Interviewer: The target is an EthD family reductase from Chloroflexota: MHKLIILIGEAAERAEFHAQWPRFLRRAEQMPGLLREASVQVEARLYGPWDVRMIHELYFESRQALDAAMRSLVGKTAGATLQDITGGRFTLLIAEHAEDDMENIRQHRAREDEDEDA

The starting minibinder is: MSEEAFREAHRRLVAALEELAGEGEDEERLERIVREFYAAVIKIAREDPSYGLLEAFRFLQYLFKDENVSPKLREFVELFERHA

Modelled complex:
């Protein structure tokens, strides 16, 4: 699974950003192949120099699906809108996403150790 | 001033893209919309080249790097980057 990560700093606290953000969301939610989206409001920066106030994530089945969504007319429109409402003050990342939980991890390790002795 | 001119050109780009998206795919119209935007940005950059404008343009160039649109407009962009 791959995702597009949008990091927004001080621009996310401006009134004009809040007024325009729904325009971006409407287009982003129409991107072909979109599986899930997530919005994260940063409440505190505990350490480090990066001033991130908001994070938005868009999930796709694969890197190829993500790339195709970005090339679509809807994706191009969403990207242009993002640049317009932020004044270009954002960071855009492509990332591979993987998740698991500790119960599954512990169970898999126990079974693999048994098989290796065979 | 130059930032205001860029934001106006960019608002026109977004409005044109939204109209096109509502009407379905039209590659010829998309190429025209992007070409008109690039021409406006190049004109602004020749009058006041700044790092903020250059970075904004590079993201949009990345966004619109379709084979049919990019080759011709890249020639104009290269002139902009050489003189910035």
């Amino acid at each position: 699974m791959h995702k597009l990560i949008i990091l927004i700093g001080e621009a996310a606290e401006r009134a004009e950003f809040h007024a325009q953000w729904p325009r971006f969301l409407r287009r982003a939610e129409q991107m072909p192949g979109l599986l899930r989206e997530a919005s994260v409001q940063v409440e505190a920066r505990l350490y480090g120099p990066w001033d991130v106030r908001m994070i938005h994530e868009l999930y796709f089945e694969s890197r190829q699906a993500l790339d195709a969504a970005m090339r679509s007319l809807v994706g191009k429109t969403a990207g242009a809108t993002l640049q317009d409402i932020t004044g270009g003050r954002f960071t855009l990342l492509i990332a591979e996403h993987a998740e698991d939980d500790m119960e599954n991890i512990r169970q898999h390790r126990a079974r693999e150790d048994e098989d290796e002795d065979a | 001033m130059s930032e205001e001119a860029f934001r106006e050109a960019h608002r026109r780009l977004v409005a044109a893209l939204e109209e096109l998206a509502g009407e379905g795919e039209d590659e010829e119209r998309l190429e025209r919309i992007v070409r008109e935007f690039y021409a406006a940005v190049i004109k602004i950059a020749r009058e006041d080249p700044s790092y903020g404008l250059l970075e904004a343009f590079r993201f949009l160039q990345y966004l619109f790097k379709d084979e049919n649109v990019s080759p011709k407009l890249r020639e104009f962009v290269e002139l902009f980057e050489r003189h910035a």

All structures and binding outcomes here are computed predictions, not measurements.

What does H10->R/A21->L/F64->Q do to the binder?

Designer: It is expected to hurt. In the starting design, our baseline, H10 on helix 1 hydrogen-bonds to the backbone of target A80, while A21 touches target L73. F64, on helix 3, rests against target K76. The variant has no reliable placement on the target, and I can't single out one mutation.

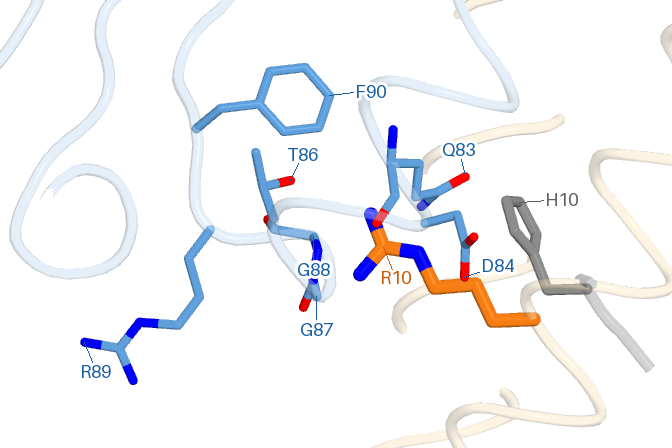
H10->R overlaid on the baseline pose, with the old side chain gray, the new one orange, and target residues including Q83 and D84 blue. Each close-up shows one of several predicted models, with close polar atoms joined by dashes; the discussion ignores those that don't recur across predictions.

Interviewer: What about F59->Y alone?

Designer: Predicted affinity is lower. F59 reaches from helix 3 to target G79, Q83, F90 and L92. The tyrosine's contacts are uncertain, but its added hydroxyl may suit this largely nonpolar patch poorly.

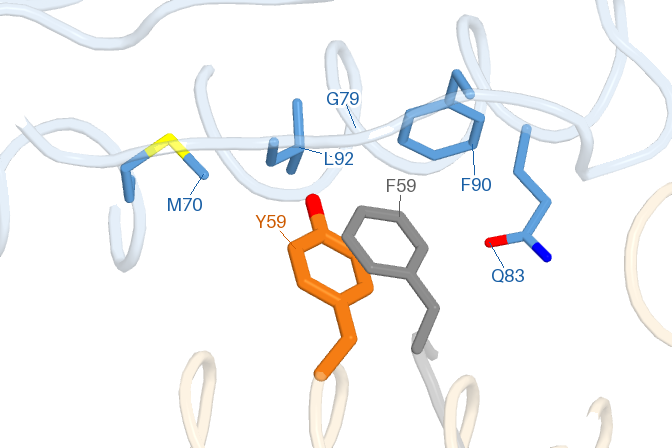
F59->Y beside target M70, G79, Q83, F90 and L92.

Interviewer: And L20->W/A56->N?

Designer: That pair gives a predicted loss. Binder L20 lies against target L73, and the backbone of binder A56 hydrogen-bonds to target Q83. Both replacements are bigger and might crowd the interface, though there is no dependable model of the complex to confirm it.

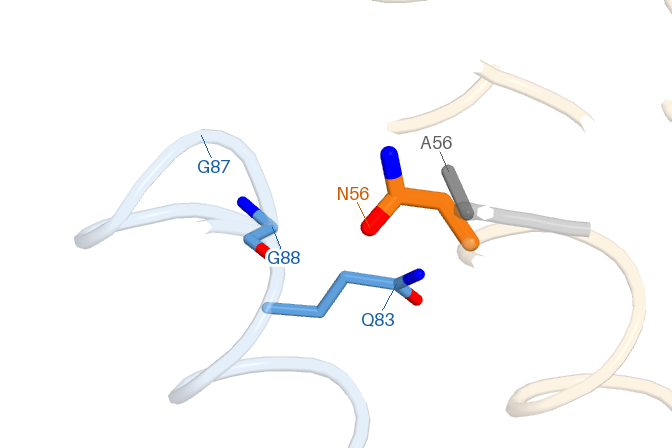
A56->N near target Q83, G87 and G88.

Interviewer: How does L17->S fare?

Designer: It is expected to hurt. L17 seats helix 1 against target T77. The variant's binding geometry is unresolved, but a small, polar serine probably cannot cover the threonine's methyl group as leucine can.

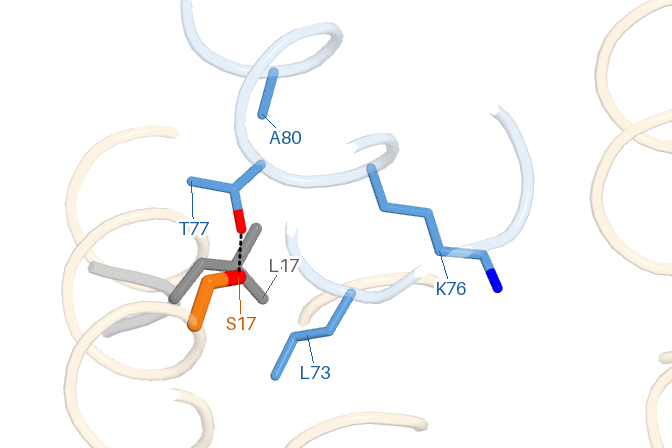
L17->S with target L73, K76, T77 and A80.

Interviewer: What happens with R7->K/L17->R/D66->E?

Designer: Predicted affinity drops, and the binder's position becomes uncertain. In the baseline, R7 only grazes target D84, and D66 forms a salt bridge with target K76. Both keep their charge, so I suspect the arginine replacing leucine beside target T77, although that mutation isn't isolated.

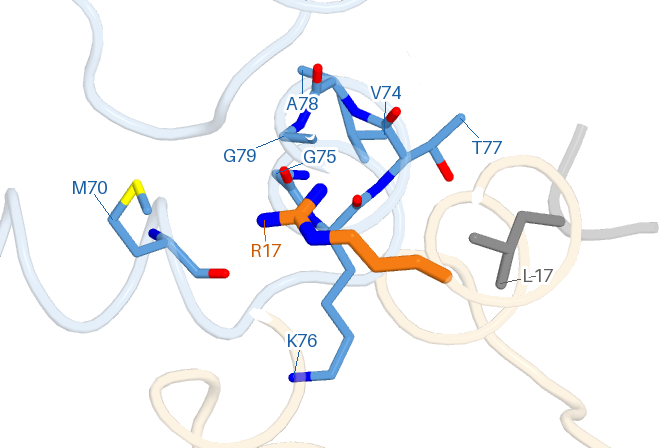
L17->R overlaid on the baseline pose, near target V74, K76 and T77.

Interviewer: And G22->E?

Designer: That brings a large predicted gain. Glycine at this helix 1 position makes no consistent contact, whereas glutamate forms a salt bridge with target R27. The charge pair is the likely reason, and replacing flexible glycine may also steady the helix. This becomes the baseline.

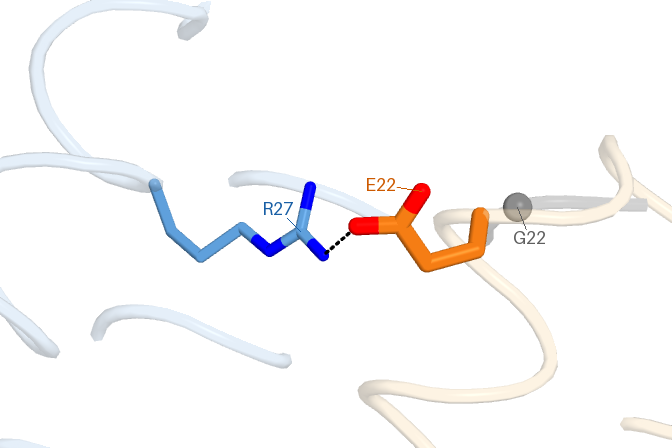
G22->E with target R27.

Interviewer: What does S2->A/A21->V/F57->M do on that background?

Designer: It is expected to help greatly, and all three mutations carry forward. Binder A21 touched only target L73, while valine also reaches target R27 and T77. Elsewhere, binder D66 gains a salt bridge with target R71. Positions 2 and 57 have no lasting contact before or after, so valine's extra nonpolar surface is a plausible explanation, but the others could contribute through the fold.

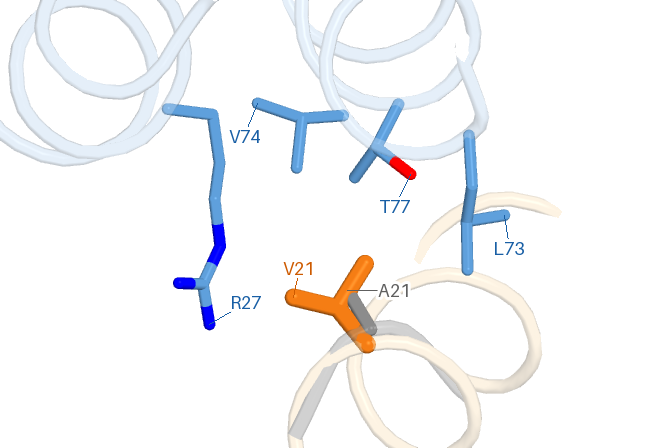
A21->V among target R27, L73, V74 and T77.

Interviewer: How about H10->R/L60->Q/F64->D?

Designer: Predicted affinity is far lower. Besides replacing the histidine bonded to target A80, this makes two hydrophobic helix 3 residues polar: L60, against target A80 and Q83, and F64, against target K76. Lost packing could explain it, but the new contacts can't be modelled with confidence.

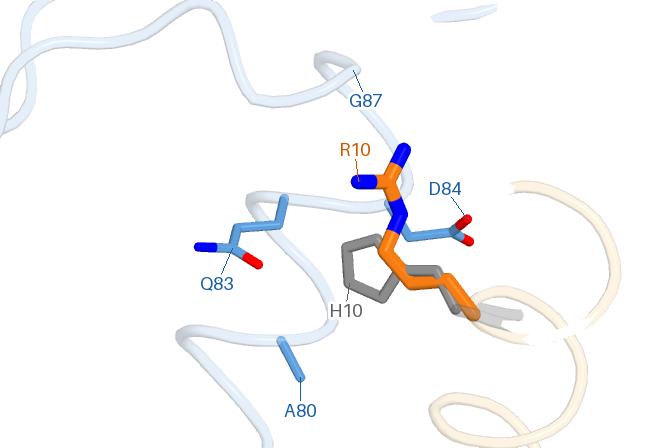
H10->R near target A80, Q83, D84 and G87.

Interviewer: And F59->Y/R82->E?

Designer: The predicted loss is large. Tyrosine retains most of phenylalanine's neighbours but loses target M70. Binder L30 also leaves target K76, and the bridge from binder D66 to target R71 disappears. Position 82, on helix 4, has no steady contact either way, though its charge reversal could act indirectly.

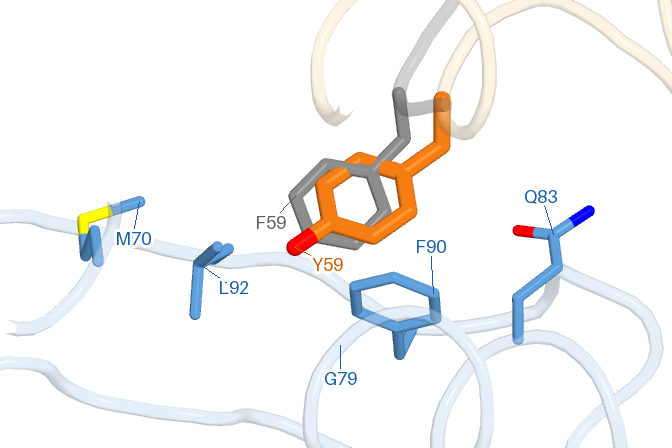
F59->Y with target M70, Q83, F90 and L92.

Interviewer: What comes of R11->H/L20->E/L63->K?

Designer: It is expected to hurt badly. Binder R11 merely brushes target D84, but L20 covers target L73, and L63 fits against target G79 and A80. No trustworthy bound arrangement emerges. My inference is that charged side chains are costly on those nonpolar surfaces, where they would have to shed water.

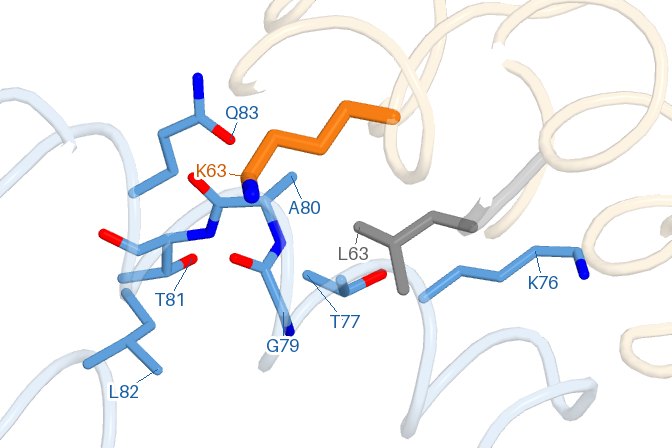
L63->K overlaid on the baseline pose, near target K76, G79 and A80.

Interviewer: What about S70->P in the binder?

Designer: Predicted affinity is essentially unchanged. Neither serine nor proline engages the target from this loop, which seems to tolerate the stiffer residue. The baseline keeps serine.

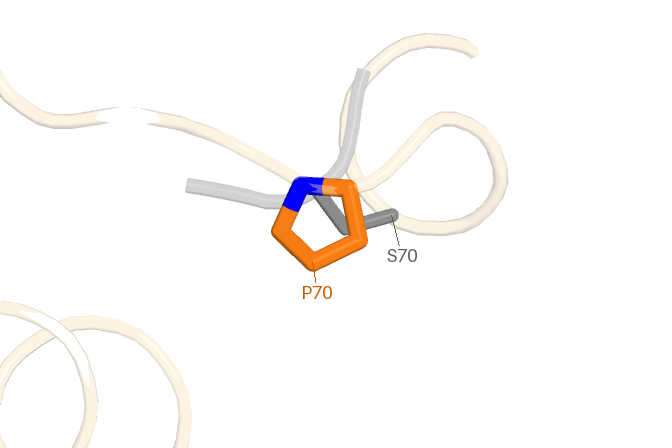
S70->P, with no target residue close enough to draw.

Interviewer: And H10->N/L60->S/F64->D?

Designer: That is a large predicted loss. Asparagine still touches target Q83 and D84 but lacks histidine's hydrogen bond to A80. Serine loses target A80 and only skims Q83, while aspartate gives up target K76. Binder A56 also loses its backbone bond to target Q83. New packing by binder L13 and Y62 apparently cannot compensate.

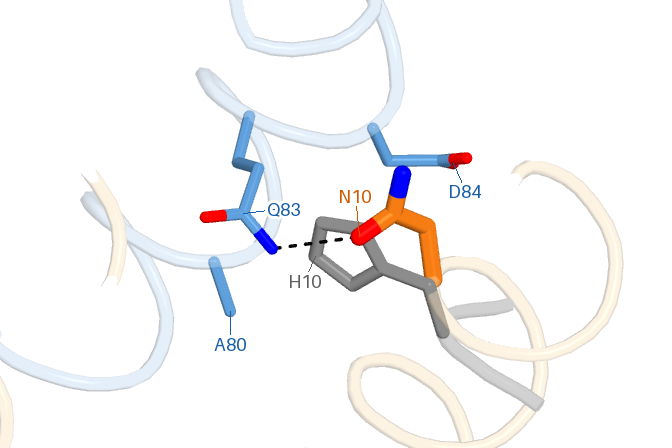
H10->N beside target A80, Q83 and D84.

Interviewer: How does E18->L/V21->A/L63->N compare?

Designer: Its predicted affinity is much lower. In the baseline, E18 forms a salt bridge with target R27, which leucine cannot do. Alanine trims the valine touching target R27, L73 and T77, and asparagine replaces the leucine over target G79 and A80. Any of these could matter, as the variant can't be placed reliably.

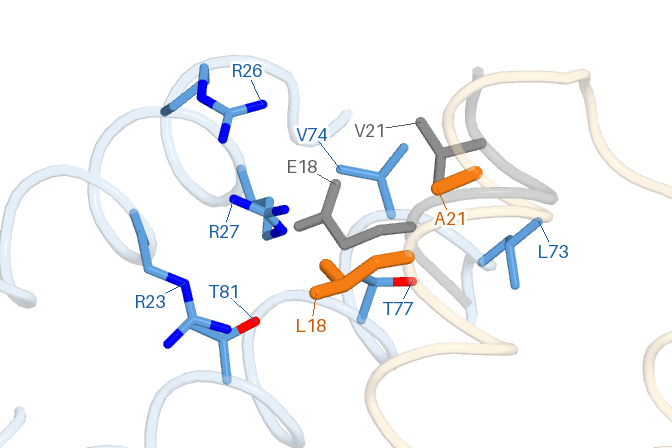
E18->L/V21->A near target R23, R27, L73 and T77.

Interviewer: What about E18->D/F59->Y?

Designer: The pair is expected to hurt. Aspartate keeps the salt bridge to target R27 but loses glutamate's packing against R27 and T77. Tyrosine again loses target M70, and binder L30 leaves target K76, although binder V21 and Y62 gain contacts. Given its result alone, tyrosine is the likelier cause.

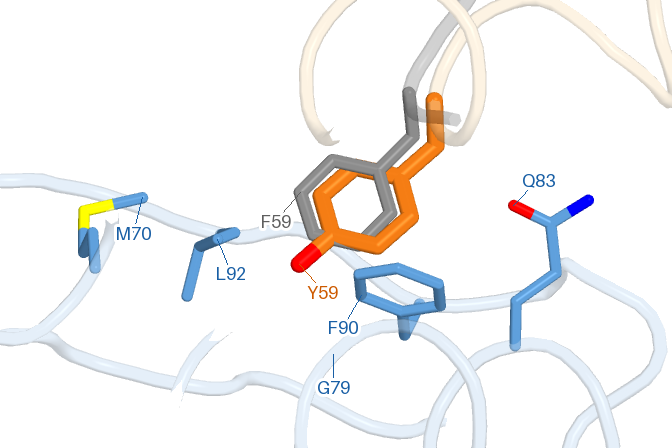
F59->Y among target M70, G79, F90 and L92.

Interviewer: And E18->D/N68->L?

Designer: Predicted affinity is higher, making this the new baseline. The shorter aspartate again holds the bridge to target R27 with less packing, and binder V21 gains target V74. Position 68, on helix 3, makes no regular contact as either residue, though leucine generally favors a helix more than asparagine does. The contacts don't settle which mutation is responsible.

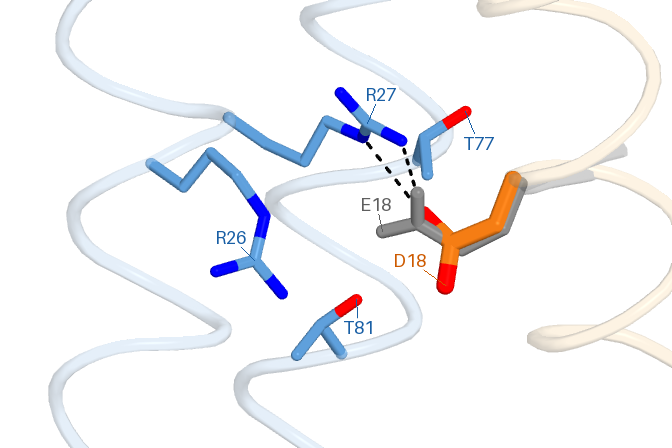
E18->D with target R26, R27, T77 and T81.

Interviewer: What does F59->Y/S70->P/L79->I do?

Designer: It produces a large predicted loss. Tyrosine keeps target Q83 and F90 but loses G79 and L92. Binder H10 and A56 lose their hydrogen bonds, and binder L60 leaves target A80, despite some new packing elsewhere. Binder positions 70 and 79 remain without steady contacts. Tyrosine may be shifting the interface, though the other mutations could add to that.

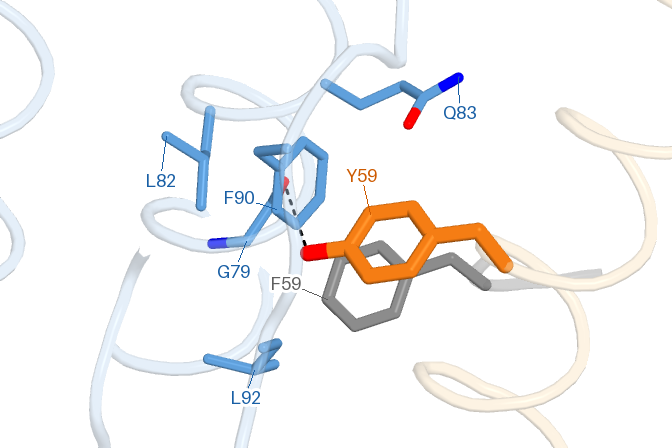
F59->Y near target G79, L82, Q83, F90 and L92.

Interviewer: Which design comes out best overall?

Designer: The one carrying S2->A/E18->D/A21->V/G22->E/F57->M/N68->L, with predicted affinity far above the start: MAEEAFREAHRRLVAALDELVEEGEDEERLERIVREFYAAVIKIAREDPSYGLLEAMRFLQYLFKDELVSPKLREFVELFERHA

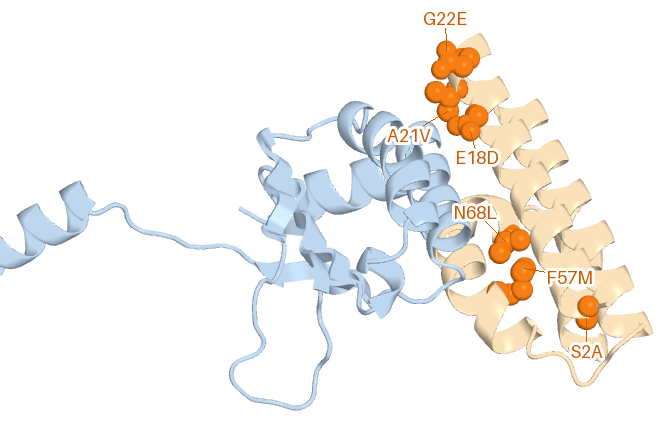
The final complex, with the target pale blue, the binder pale orange, and side chains that differ from the start as orange spheres.

Interviewer: So what does this target want from a binder?

Designer: The predictions favor two helices laying nonpolar side chains along the target from L73 to Q83. On helix 1, V14, L17, L20 and V21 cover target A80, T77, L73 and V74. On helix 3, L60 and L63 meet target A80, F64 lies along target K76, and F59 reaches target F90 and L92.

Around that core, they favor acidic residues facing the target's positive charges: binder D18 and E22 at target R27, D66 at target R71, and E67 at target K76. Only the benefit of E22 is shown by a lone mutation. Hydrogen bonds from binder H10 to the target A80 backbone, and from the binder A56 backbone to target Q83, complete the interface.

They disfavor tyrosine at binder position 59 and serine at 17, each a predicted loss by itself. Replacing H10, or putting polar or charged residues at binder positions 20, 60, 63 or 64, also looks best avoided, though that evidence comes only from combined mutations.